A glutamate on an exposed helix, with leucines and a pair of tyrosines close by, marks this site on a bacterial DUF5615 domain-containing protein. The binder is a nanobody, numbered sequentially along its chain rather than by an antibody scheme.

Target sequence: MKFLADENVPLPSAVLLRHLGWNVRHIAEDCPSEKDSAVMKIARDEERILITFDRDYGELIFKRMLPSPAGIIYLRFEPYYPSEAGEIIAGLIETGKINFMGKFTVIRNDGHIRQRPLPV

Starting nanobody: QVQLQESGGGLVQAGGSLRLSCAASGRIDDIISMGWFRQAPGKEREFVAAIFLLGGFINYADSVKGRFTISRDNAKNTVYLQMNSLKPEDTAVYYCAARRLGIFGRRDSYWGQGTQVTVSS

The predicted pose of the binder on its target:
Amino acid sequence: MKFLADENVPLPSAVLLRHLGWNVRHIAEDCPSEKDSAVMKIARDEERILITFDRDYGELIFKRMLPSPAGIIYLRFEPYYPSEAGEIIAGLIETGKINFMGKFTVIRNDGHIRQRPLPV
Amino acid sequence: QVQLQESGGGLVQAGGSLRLSCAASGRIDDIISMGWFRQAPGKEREFVAAIFLLGGFINYADSVKGRFTISRDNAKNTVYLQMNSLKPEDTAVYYCAARRLGIFGRRDSYWGQGTQVTVSS
């Protein structure tokens, strides 16, 4: 399982996920200030699950019908500290409760998690 | 259901030390982080320190870095906050917190009853 962290994801969350053994690329390290469509193309071409705080990726997938990456995790909360997003993602994977592959996943501040299949 | 029981608060002179404890019991198998928050009178509750139980990552608020140390005892499901070089501005009620998966504004997870820490000048 491979991830791409969008520029708005704090780097400590990517570092935490890497320390736990996952392959994580972070946009700010390689391609700072890239447009959402370019970020999504990278995630698709490298078969990565995109992690982002940006709401606009849903429109790109479901309205504009751009080709899907391996998954999308849309974070709709305000973390207390930079690694907290990484902690939540790692916890969801480690418990086996959530599979992010092929899904558009929304994680909300009220604890609600909603998943929709990505278009093929 | 998770119960958190804090202990170790009290009155201490500036420059002194206190050690807070938080014992977790109940349905704790899927707790992923534990930590400490504090609230001074008339202020909002603020983050102090947290430990990620699945990987051992630790985070501190800037105001306590170098003075406070969070640790845990895996055998007792207990986290500790060692508070050194205490200042009057550290005076607050300290709350233990535990967080499950991907939830609700984590500051509203499970909370202990709070323990008062008062630092006199």

That glutamate is the target's Glu87, which initially touches the binder's Ser33, Phe52 and Arg99. The nanobody's binding loops, CDR1, CDR2 and CDR3, lie along the helix, while its framework meets the target's Tyr80 and Tyr81.

Every structure and effect on binding here is a computational prediction, not a measurement. Each mutant carries one replacement in the nanobody and is compared with the parent, the best design so far, which it succeeds only by outperforming it.

## Position 54

What happens when Leu54 changes to Phe in CDR2? Predicted binding is weaker. Both side chains rest against the target's Glu94, so the ring finds no new partner, and the binder's Asn59 loses touch with the target's Tyr81. Extra aromatic bulk may be of little use beside a carboxylate.

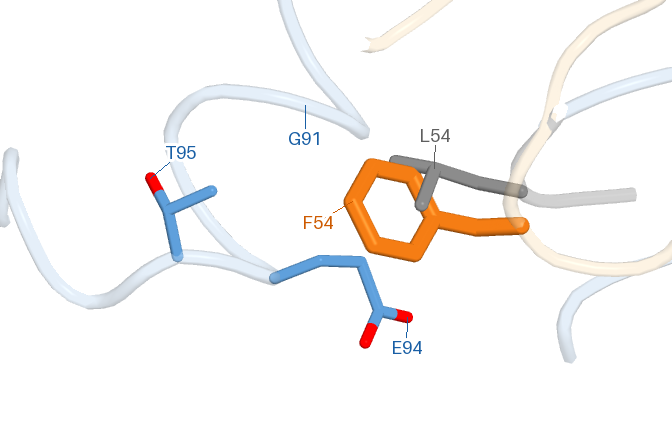
Leu54 to Phe near Gly91, Glu94 and Thr95, with the old side chain gray, the new one orange and target residues blue. Each close-up shows one of several predicted models, with close polar atoms joined by dashes; the description keeps to bonds found in a majority of the models.

## Position 107

How does Arg107 to Leu, in CDR3, fare? It outperforms the parent in silico and is carried forward. Arginine has no lasting contact, whereas leucine nestles against the target's Ile88, Leu92 and Gly111 and forms a backbone-to-backbone hydrogen bond with Gly111. The binding pose shifts, and the binder's Arg106 reaches the target's Gly111 and His112. A nonpolar side chain probably suits this greasy patch and helps seat the loop.

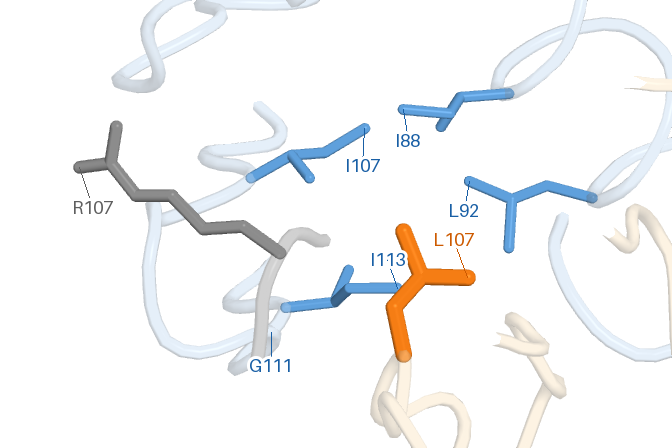
Arg107 to Leu near the target's Ile88, Leu92 and Gly111, with the old binder overlaid on the new pose.

## Position 32

Does Ile32 to Leu matter in CDR1? Predicted binding is essentially unchanged. Isoleucine grazes the target's Gly91 and leucine sits more firmly against it, but these equally sized, nonpolar side chains seem interchangeable here.

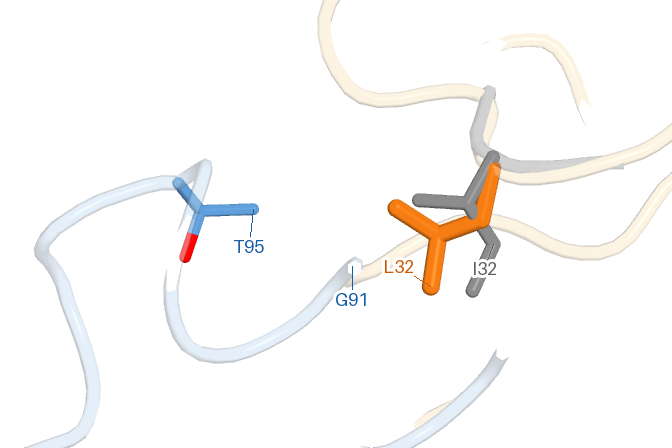
Ile32 to Leu beside the target's Gly91 and Thr95.

## Tryptophan at position 52

What does Phe52 to Trp do in CDR2? It is predicted to destabilize the complex severely. Tryptophan keeps phenylalanine's contacts with the target's Leu16, Glu87 and Ala90 and adds Leu20. However, the binder's Leu54 leaves the target's Glu94, and its Arg106 leaves Gly111, suggesting that the larger ring disturbs the surrounding fit.

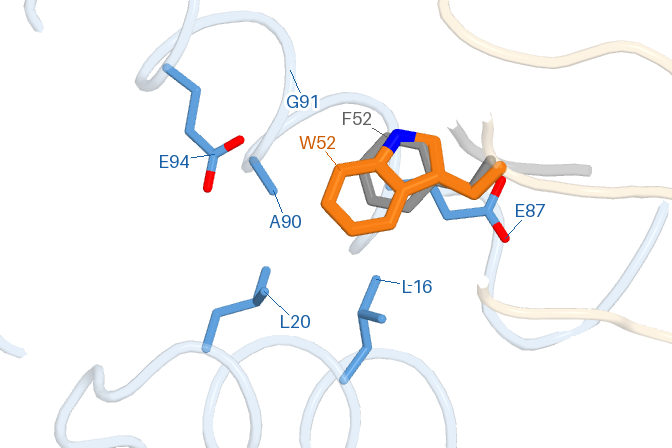
Phe52 to Trp among the target's Leu16, Leu20, Glu87 and Ala90.

## Position 59

What follows from Asn59 to Tyr in CDR2? The mutant performs about as well as the parent in silico. Asparagine touches the target's Tyr81 and hydrogen bonds to Ser83 and Glu87, while tyrosine instead lies against Pro12, Pro82 and Ser83. The new packing may offset the lost hydrogen bonds.

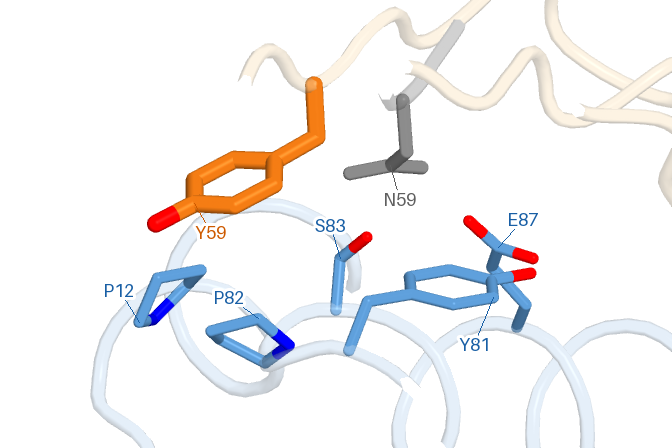
Asn59 to Tyr near the target's Pro12, Tyr81, Pro82, Ser83 and Glu87.

## Position 99

How does the complex respond to Arg99 to Tyr in CDR3? The replacement is computed to be highly unfavorable. Arginine forms a salt bridge with the target's Glu84 and leans on Ile88, while tyrosine offers only a hydrogen bond to Glu84. This acidic part of the helix likely needs the positive charge, and perhaps arginine's flexible reach too.

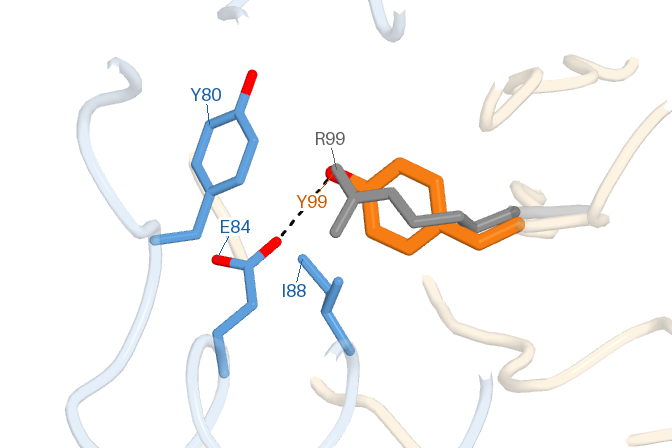
Arg99 to Tyr near the target's Tyr80, Glu84 and Ile88.

## Asparagine at position 52

What is the effect of Phe52 to Asn? Predicted binding is far weaker. The small amide still touches the target's Glu87 but gives up Leu16 and Ala90, and the binder's Arg106 loses the target's His112. A short polar group presumably cannot cover the nonpolar surface that the ring occupies.

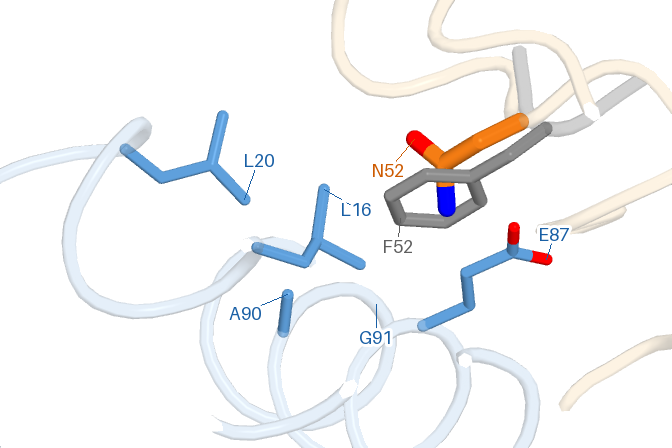
Phe52 to Asn beside the target's Leu16, Glu87 and Ala90.

## Methionine at position 107

How does Leu107 to Met compare? It underperforms in silico. Methionine retains the target's Ile88 and the backbone hydrogen bond with Gly111, but not Leu92. The binder's Gly105 gains a backbone bond to the target's Ile113, yet contacts elsewhere disappear, including that of the binder's Leu101 with the target's Thr95. Leucine's branched shape may matter as well as its hydrophobicity.

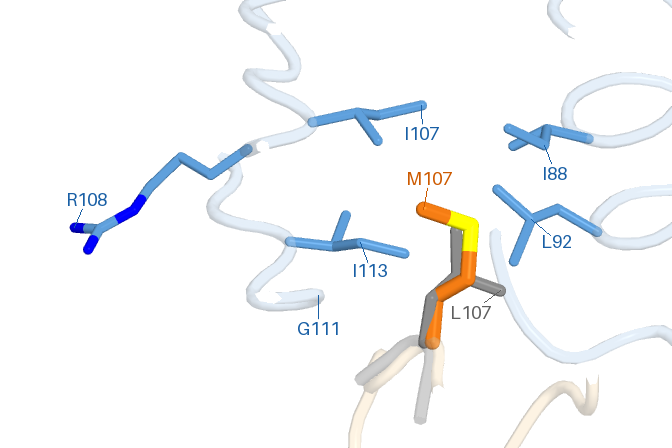
Leu107 to Met near the target's Ile88, Leu92 and Gly111.

## Position 57

What comes of Phe57 to Leu in CDR2? Expected affinity stays about level. The ring spans the target's Leu16, His19 and Leu20, whereas leucine touches only Leu16, so the other contacts appear dispensable.

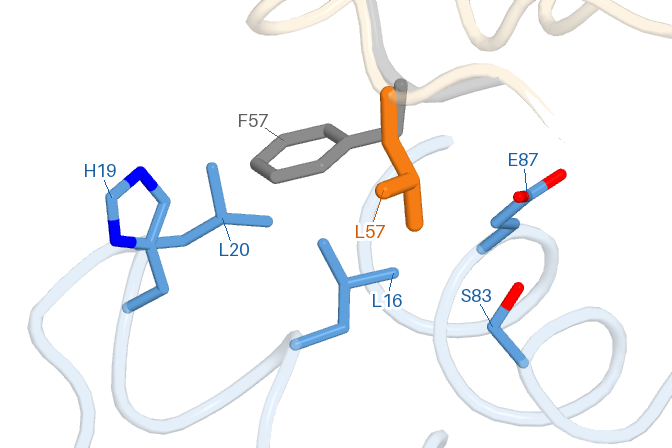
Phe57 to Leu beside the target's Leu16, His19 and Leu20.

## Position 103

Does Ile103 to Met, in CDR3, change anything? It is computed to be neutral. Isoleucine only brushes the target's Lys97 and methionine has no persistent partner, so there is probably little at stake.

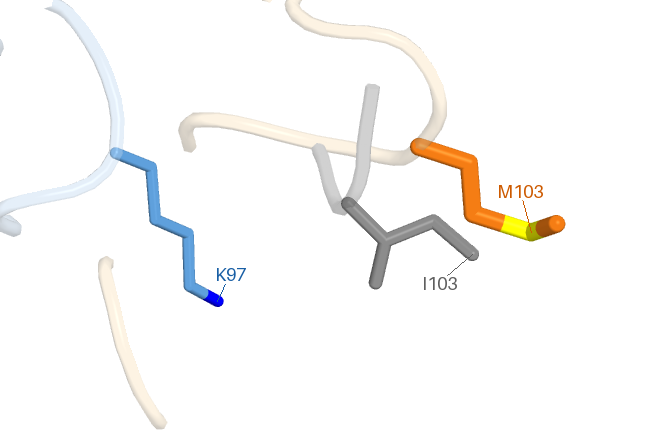
Ile103 to Met near the target's Lys97.

## Tyrosine at position 52

Where does Phe52 to Tyr leave the design? Predicted binding is much the same. Tyrosine preserves the ring's contacts, adds the target's Leu20 and Gly91, and hydrogen bonds to Glu94 and the backbone of Ala90 and Gly91. Meanwhile, the binder's Leu54 loses the target's Glu94, and contacts around the target's tyrosines rearrange. These changes, and the cost of taking a hydroxyl out of water, may cancel the gains.

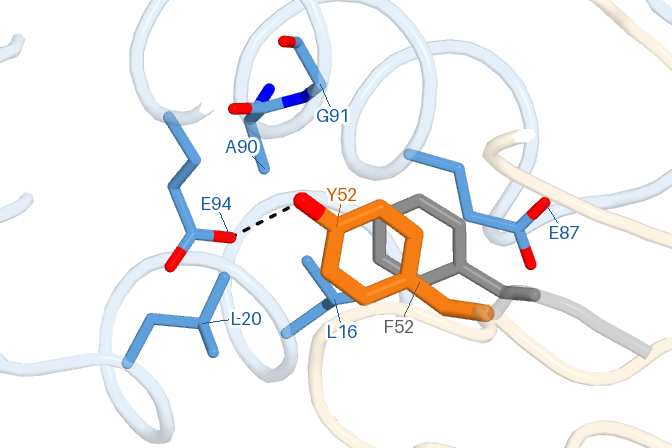
Phe52 to Tyr among the target's Leu16, Leu20, Glu87, Ala90, Gly91 and Glu94.

## Valine at position 52

What about Phe52 to Val? It is expected to reduce affinity sharply. Valine keeps only the target's Glu87, and the binder's Phe47, Ala50 and Asn59 lose contacts with the target's Tyr80 or Tyr81. Being nonpolar is apparently not enough without the length to reach the target's Leu16 and Ala90.

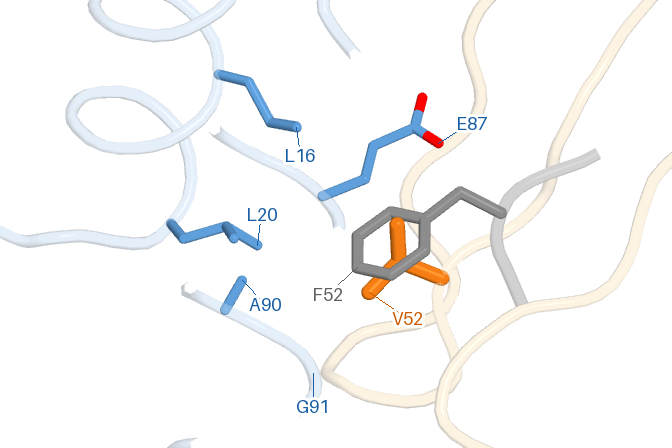
Phe52 to Val beside the target's Leu16, Glu87 and Ala90.

## Position 106

How does Arg106 to Leu play out in CDR3? The replacement is predicted to destabilize the complex. Both residues lie against the target's Gly111 and His112, but only arginine hydrogen bonds to His112. Losing that polar link is the likeliest explanation.

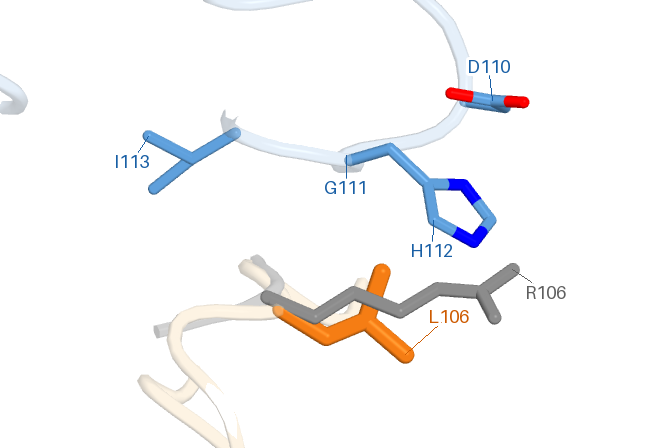
Arg106 to Leu near the target's Asp110, Gly111 and His112.

## Position 58

What results from Ile58 to Thr in CDR2? Predicted binding is stronger, and this mutant becomes the parent. Neither residue makes steady contact with the target, although the binder's Ile32 now meets the target's Leu92. The effect may be indirect, as the contacts at position 58 do not explain it.

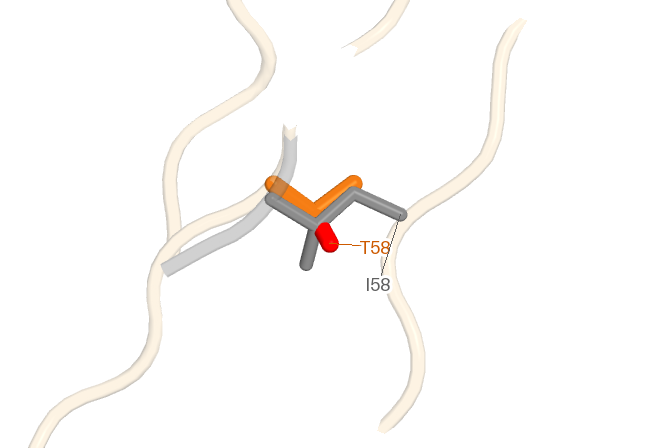
Ile58 to Thr, with no target residue close enough to be drawn.

## Position 52 with Thr58 present

How does Phe52 to Tyr fare in this parent? The mutant underperforms in silico. Tyrosine again hydrogen bonds to the target's Glu94 and the backbone of Ala90 and Gly91. This time CDR1 loses ground, with Asp30 leaving the target's Thr95 and Ile32 leaving Leu92. The hydroxyl's effect seems to depend on its surroundings, and in neither parent do its added bonds bring a predicted benefit.

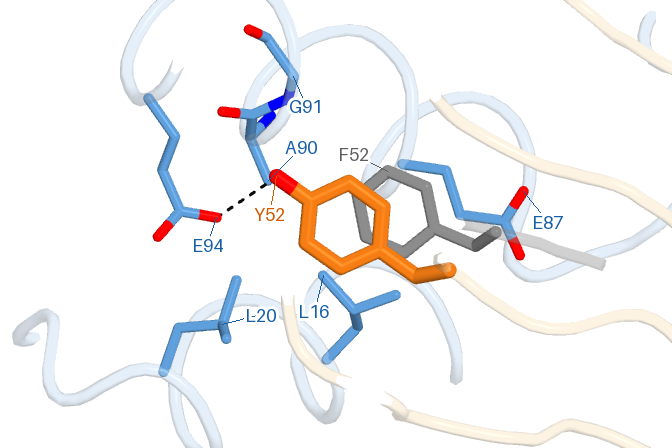
Phe52 to Tyr near the target's Glu87, Ala90, Gly91 and Glu94.

## Position 33

What does Ser33 to Ile bring to CDR1? It is expected to enhance affinity, and it is kept. Serine has no stable contact in this parent, while isoleucine lightly touches the target's Tyr81, Glu84, Glu87 and Ile88. The larger side chain may fill a gap, though such faint contacts leave the reason uncertain.

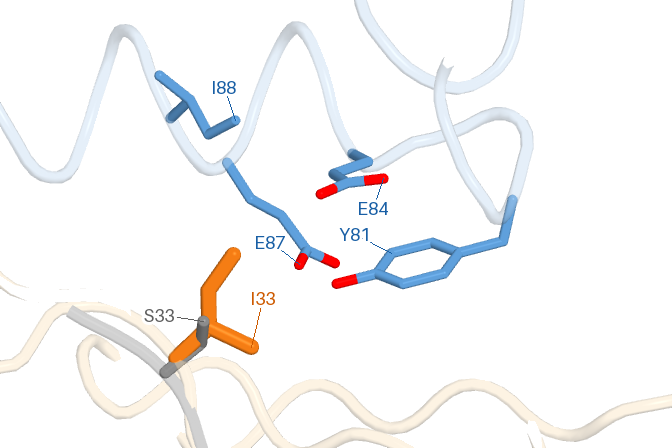
Ser33 to Ile near the target's Tyr81, Glu84, Glu87 and Ile88.

## Position 101

Does Leu101 to His, in CDR3, alter the outcome? Predicted binding holds roughly steady, so leucine stays. Histidine keeps the contacts with the target's Leu92, Thr95, Lys97 and Ile98 and adds a hydrogen bond to Thr95. The binder's Arg100 also comes near the target's Lys97, and repulsion between these like charges may offset that bond.

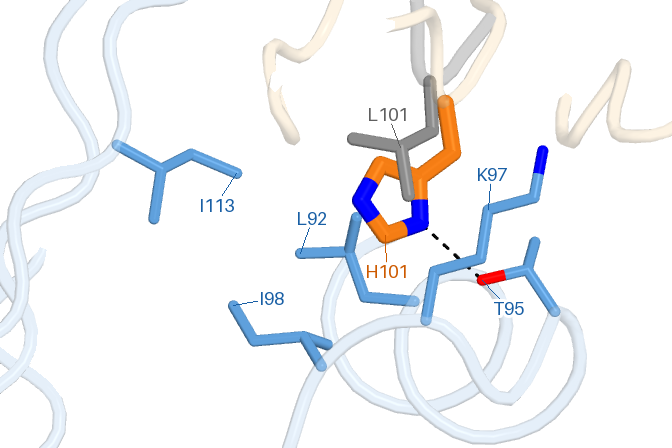
Leu101 to His among the target's Leu92, Thr95, Lys97 and Ile98.

## What the target wants

The best design combines Arg107 to Leu, Ile58 to Thr and Ser33 to Ile. It far outperforms the starting nanobody in silico, and its interface is predicted with confidence.

Final nanobody: QVQLQESGGGLVQAGGSLRLSCAASGRIDDIIIMGWFRQAPGKEREFVAAIFLLGGFTNYADSVKGRFTISRDNAKNTVYLQMNSLKPEDTAVYYCAARRLGIFGRLDSYWGQGTQVTVSS

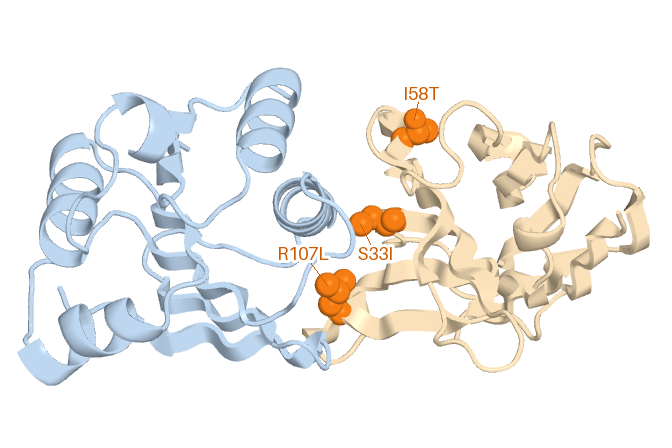
The whole final complex, with the target pale blue, the binder pale orange and the side chains that differ from the start as orange spheres.

The predictions favor an interface built on the binder's Phe52, Arg99, Arg106 and Leu107. Position 52 needs a six-membered ring across the target's Leu16, Glu87 and Ala90, with phenylalanine more dependable than tyrosine. Position 99 favors arginine, which pairs with the target's Glu84, and position 106 a hydrogen bond donor for the target's Asp110 to His112 stretch. Position 107 prefers leucine against the target's Ile88, with its backbone bonded to Gly111.

Ile33 and Thr58 are also favored, for less clear reasons, while binder positions 32, 57, 59, 101 and 103 tolerate the alternatives tried. The framework's Phe37 and Phe47 cover the target's tyrosines but remain untested.

The predictions argue against shrinking Phe52 or enlarging it to tryptophan, removing the charge at 99 or 106, and placing phenylalanine at 54 or either arginine or methionine at 107. They reward side chains that fit without unsettling the rest of the interface, rather than added contacts alone.